User: The target is a bacterial integron gene cassette protein.

Target sequence: MKLLDEKLISRFRQIGEQIHTKNPLILAKFYAPWNDWEWLVSEYYPEANAFYGYVIKDGRWRWSYFSLPETVGWLQIERDTQFNECFFDI

Starting minibinder: SLERKRAIVLEVLDNLGEIASAFADVHFPDAESVKEQLRAVISEAKASLPSRDPNAVQDEAIERLRDILEAAQ

All structures and binding effects here are predictions from computer models, not measurements.

The first mutant is Ile19Leu. In the binder's first helix, Ile19 rests against the target's Trp37 and Trp39. What happens?

Expert: Binding is predicted to stay about the same, so the starting design remains the running best. Leu19 also reaches the target's Trp34, Leu75 and Ile77, while binder Glu11 slips off target Ser64. These similarly sized hydrophobic residues seem interchangeable here.

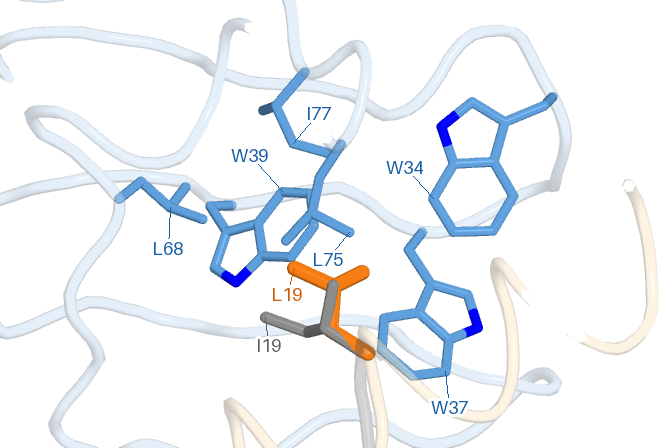
Ile19Leu near the target's Trp34, Trp37, Trp39 and Leu75, with the old side chain gray, the new one orange and target residues blue. These views use one predicted model apiece and draw its polar contacts as dashes; some don't hold up in repeat predictions, and the text doesn't count them.

User: What about Ile8Asn? Earlier in that helix, Ile8 lies against the target's Tyr65.

Expert: This replacement is predicted to boost binding, and the mutant becomes the running best. Asn8 still touches Tyr65, and binder Arg4 loses its salt bridge to target Glu17. The contacts don't explain the gain, though a bulky hydrophobic side chain appears unnecessary here.

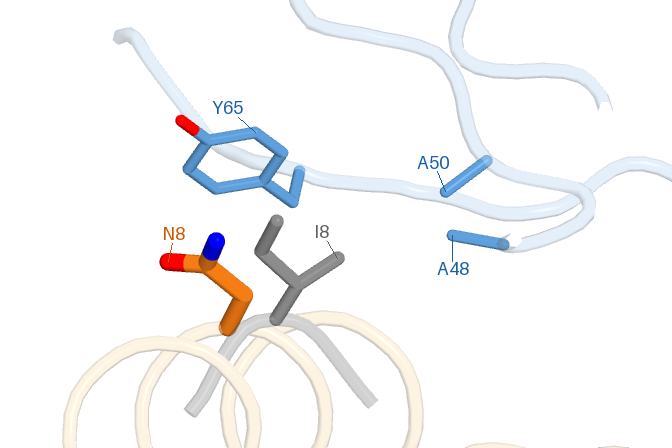
Ile8Asn with the target's Ala48, Ala50 and Tyr65.

User: Next is Glu18Asn. The binder's Glu18 touches the target's Trp37 and forms a salt bridge with its Lys57.

Expert: The change is predicted to diminish binding, so Glu18 stays. Asn18 keeps the Trp37 contact but loses the salt bridge, and binder Asn15 loses a hydrogen bond to target Arg62. A shorter, neutral side chain probably serves this positively charged patch less well.

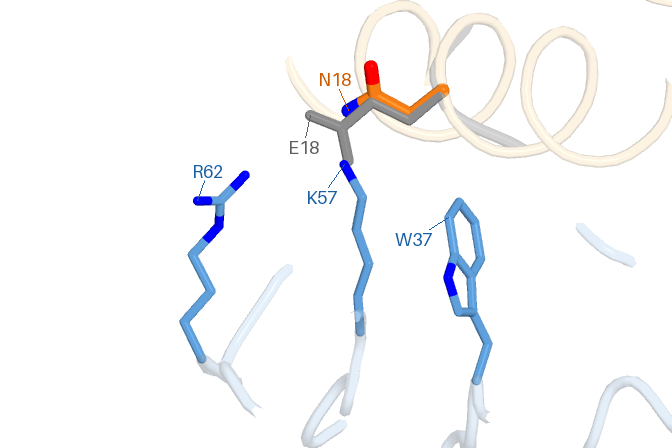
Glu18Asn beside the target's Trp37, Lys57 and Arg62.

User: And Arg6Lys? Arg6, near the start of the binder's first helix, has no lasting contact with the target.

Expert: Predicted binding is essentially unchanged, and Arg6 is retained. Lysine makes no steady contact either, and keeping the same charge away from the interface likely disturbs little.

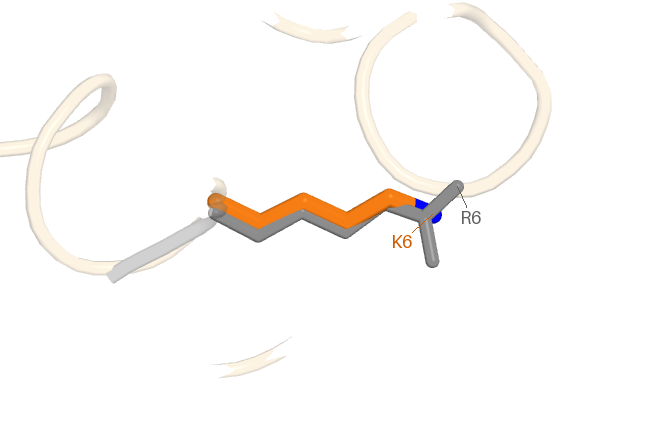
Arg6Lys, with no target residue close enough to be drawn.

User: How does Asn8Asp fare? The running best has Asn8 against the target's Tyr65.

Expert: It is predicted to diminish binding and is set aside. Asp8 also touches Tyr65 and has nearly the same shape as asparagine, so its negative charge is the likely problem.

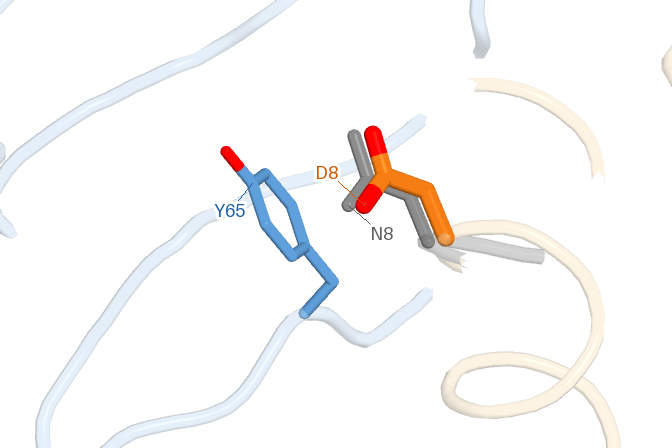
Asn8Asp next to the target's Tyr65.

User: What does Asn8Ala do at that same contact with Tyr65?

Expert: It is predicted to leave binding about level, so the running best keeps Asn8. Alanine still reaches Tyr65, which suggests that the amide is dispensable and a small, uncharged residue is enough.

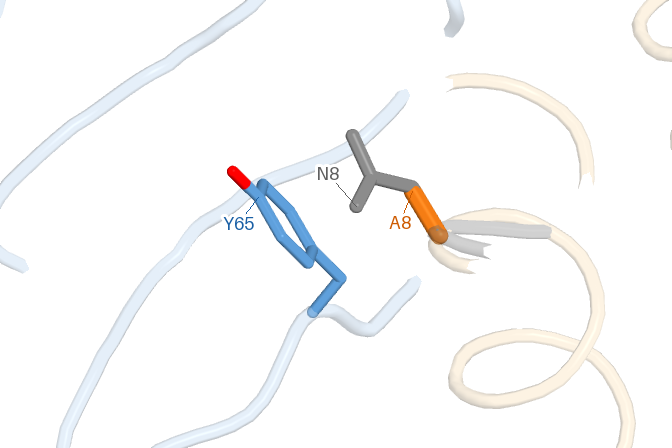
Ala replacing Asn8 beside the target's Tyr65.

User: Now His27Ser. At the far end of the binder's first helix, His27 leans on the target's Trp34.

Expert: No appreciable change in binding is predicted, and His27 stays. Serine makes no lasting target contact, so this touch at the edge of the interface probably contributes little.

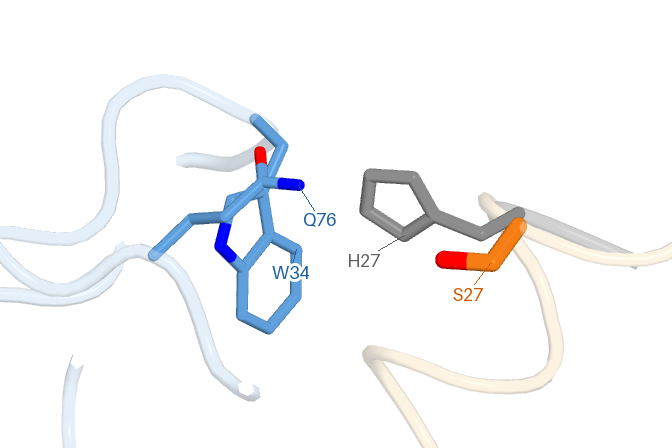
His27Ser near the target's Trp34 and Gln76.

User: The next mutant combines Val12Ala and Asn55Ile. Binder Val12 sits against the target's Tyr65, Phe66 and Ser67, while Asn55, in the third helix, hydrogen-bonds to the backbone of target Glu47.

Expert: Together they are predicted to diminish binding, and neither is kept. Ala12 holds Tyr65 and Phe66 but loses Ser67, and Ile55 trades the hydrogen bond for contact with target Ala48. Binder Gln58 also loses its hydrogen bond to the backbone of target Asn49. Thinner packing or the missing hydrogen bonds could be responsible, but the two replacements can't be separated.

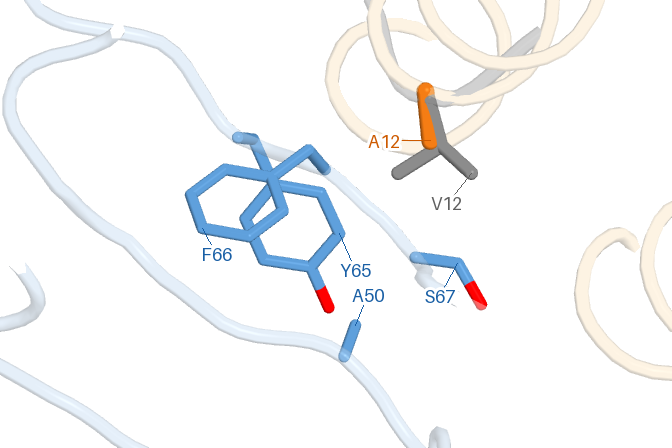
Val12Ala with the target's Tyr65, Phe66 and Ser67.

User: What about Ile19Gly? In the running best, Ile19 nestles among the target's Trp34, Trp37, Trp39, Leu75 and Ile77.

Expert: Removing this side chain is predicted to diminish binding, so the mutant is dropped. Gly19 only grazes Trp34, Trp37 and Leu75. It gives up packing with nothing in exchange, and glycine's flexibility may also loosen the helix.

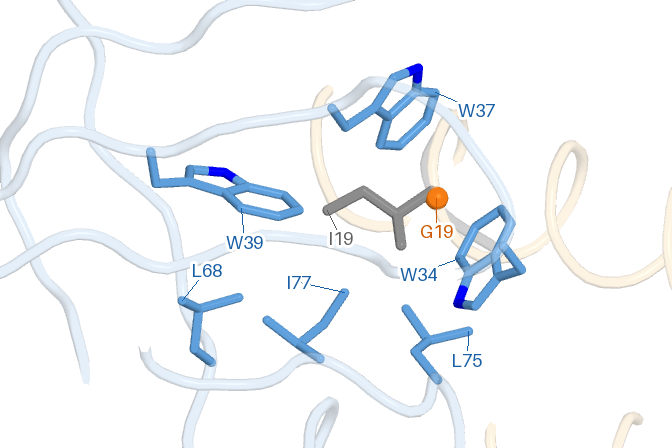
Ile19Gly among the target's Trp34, Trp37, Trp39, Leu75 and Ile77.

User: And Asp59Val? In the binder's third helix, Asp59 just brushes the target's Asn49.

Expert: Valine here is predicted to diminish binding, and Asp59 remains. Val59 has no persistent target contact. Losing so faint a touch hardly explains the result, though a polar side chain may suit this spot better.

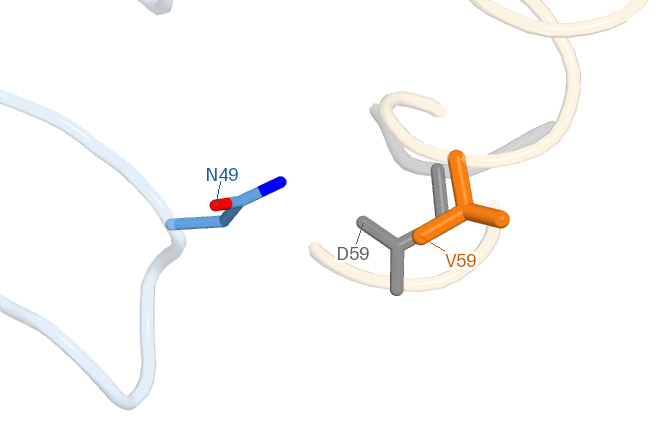
Asp59Val near the target's Asn49.

User: Next comes Leu16Trp. Leu16, midway along the binder's first helix, makes only slight contact with the target's Ser67.

Expert: This is predicted to diminish binding sharply, so Leu16 stays. Trp16 presses against the target's Ser67, Thr71, Trp74 and Leu75, but binder Glu11 loses target Ser64 and binder Ile62 loses target Pro69. The large ring probably crowds the interface and displaces its neighbours, so added contacts need not mean a better fit.

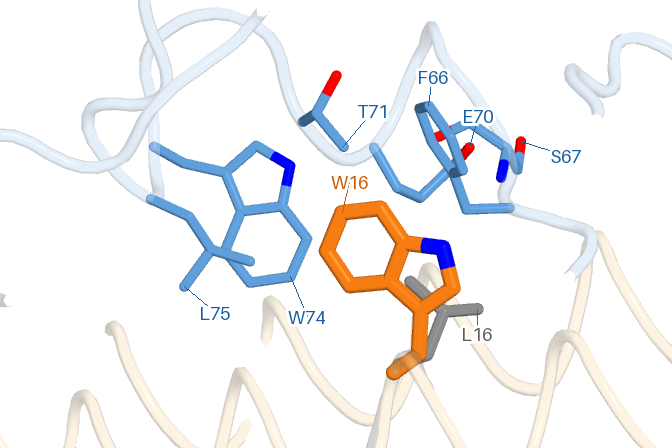
Leu16Trp with the target's Ser67, Thr71, Trp74 and Leu75.

User: How about Ile62Gly? Ile62, in the binder's third helix, rests on the target's Pro69.

Expert: The replacement is predicted to diminish binding and is not carried forward. Gly62 loses Pro69 and only skims the target's Thr71 and Trp74. That loop likely needs a hydrophobic side chain to lean on, and glycine may weaken the helix too.

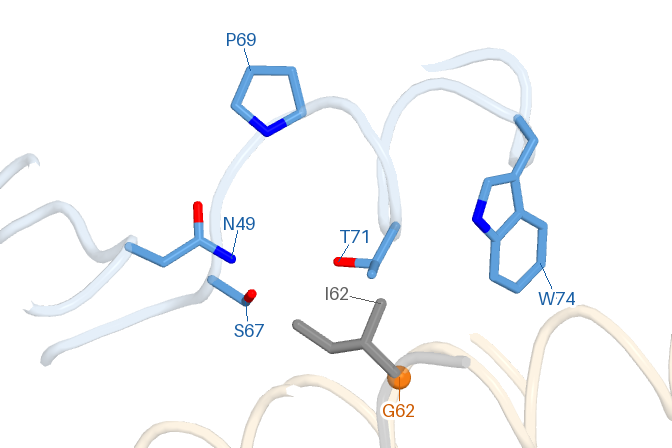
Ile62Gly near the target's Pro69, Thr71 and Trp74.

User: What does Glu11Asp do? The binder's Glu11 touches the target's Ser64 and Tyr65 and hydrogen-bonds to the Tyr65 backbone.

Expert: Binding is predicted to hold roughly steady, and the running best keeps Glu11. The shorter Asp11 loses Ser64 but preserves both the packing and the hydrogen bond with Tyr65, which seem to be what matters.

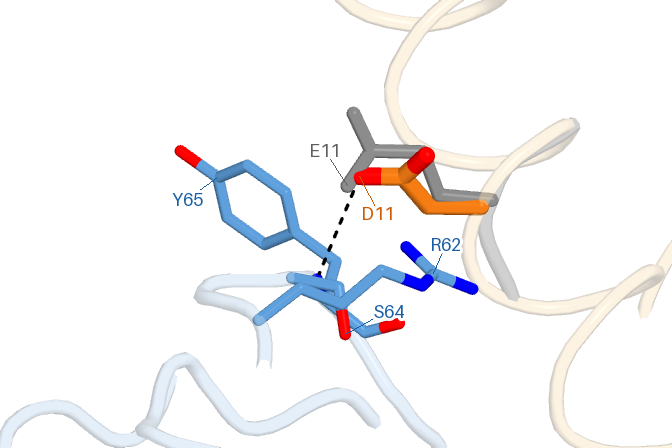
Glu11Asp beside the target's Arg62, Ser64 and Tyr65.

User: Now Ile19Asp with Phe23Tyr. Binder Ile19 sits in the target's hydrophobic cluster around Trp37 and Trp39, and Phe23, one turn along, touches the target's Trp34, Trp74, Leu75 and Gln76.

Expert: The pair is predicted to boost binding, making this mutant the running best. Asp19 keeps only Trp37 from the cluster but forms a salt bridge with target Lys57. Tyr23 retains Trp34, Leu75 and Gln76 and adds a hydrogen bond to Gln76, while both it and binder Leu69 lose Trp74. The new polar interactions may outweigh the lost packing, a compensation glycine at 19 could not offer, but neither replacement can be credited alone.

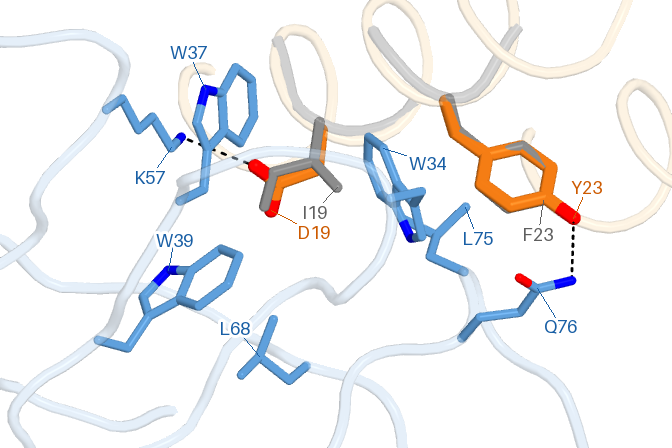
Ile19Asp and Phe23Tyr with the target's Trp34, Trp37, Lys57, Leu75 and Gln76.

User: And Val34Thr? The binder's Val34 lies in its second helix and makes no regular contact with the target.

Expert: It is predicted to boost binding, and Thr34 joins the running best. Threonine makes no steady target contact either, although binder Glu18 now settles against target Trp37. Any effect is presumably indirect, and the contacts leave its cause unclear.

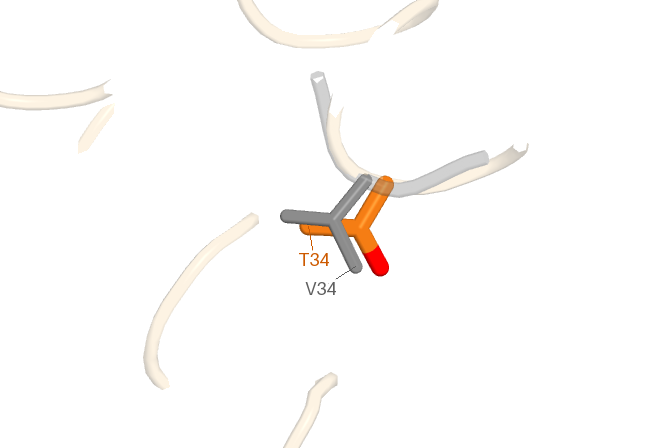
Val34Thr, with no target residue near enough to be shown.

User: What about Asn8Pro with Asp59Gly? Binder Asn8 lies against the target's Tyr65, and Asp59 lightly touches its Asn49.

Expert: This combination is predicted to diminish binding greatly, and it is discarded. Pro8 still touches Tyr65, while Gly59 has no lasting contact. Elsewhere, binder Leu16 loses target Trp74 as Tyr23 gains packing and a backbone hydrogen bond there, and Asp19 takes over from Glu18 against target Trp37. Proline and glycine both tend to destabilize helices, so either or both may unsettle the binder.

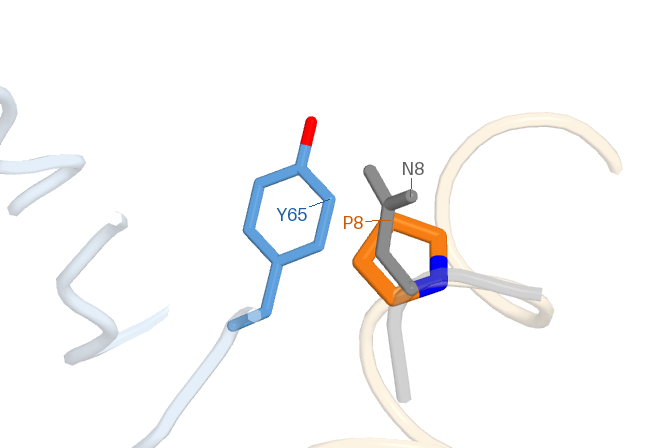
Asn8Pro beside the target's Tyr65.

User: Which design is best overall, and what does this target want from a binder?

Expert: The best carries Ile8Asn, Ile19Asp, Phe23Tyr and Val34Thr. Together they are predicted to boost binding greatly over the start, and the modelled interface is a confident one.

Final sequence: SLERKRANVLEVLDNLGEDASAYADVHFPDAESTKEQLRAVISEAKASLPSRDPNAVQDEAIERLRDILEAAQ

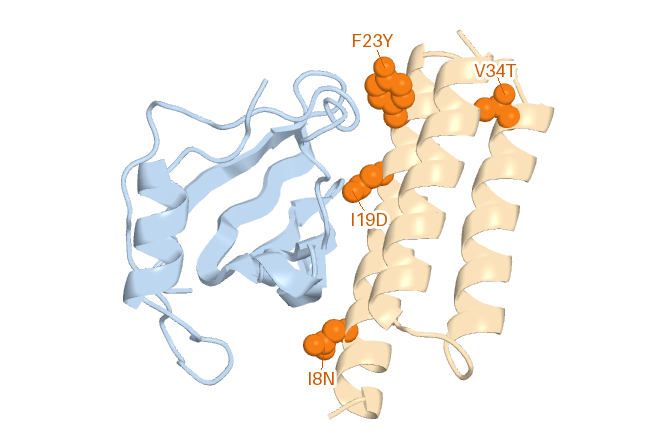
The final complex, with the target pale blue, the binder pale orange and side chains that differ from the start as orange spheres.

The predictions favor a first helix that follows the target's strand around Tyr65. There the binder uses a small, uncharged residue at 8, glutamate or aspartate at 11, Val12 for packing, and Asn15 for hydrogen bonds to the target's Lys57, Arg62, Ser64 and Tyr65 backbone.

Further along, they favor negative charge facing the target's basic patch: binder Glu18 pairs with Lys57, Arg60 and Arg62, and Asp19 with Lys57. Asp19 is supported only in combination with Tyr23, whose ring lies against the target's Trp34, Leu75 and Gln76. In the third helix, they favor hydrophobic Ile62 against target Pro69 and keeping Asp59, while Thr34 is preferred away from the interface for unclear reasons.

On the binder, the predictions argue against negative charge at 8, tryptophan's bulk at 16, asparagine at 18, valine at 59 and glycine at 19 or 62. They also disfavor Ala12 paired with Ile55, and especially Pro8 paired with Gly59.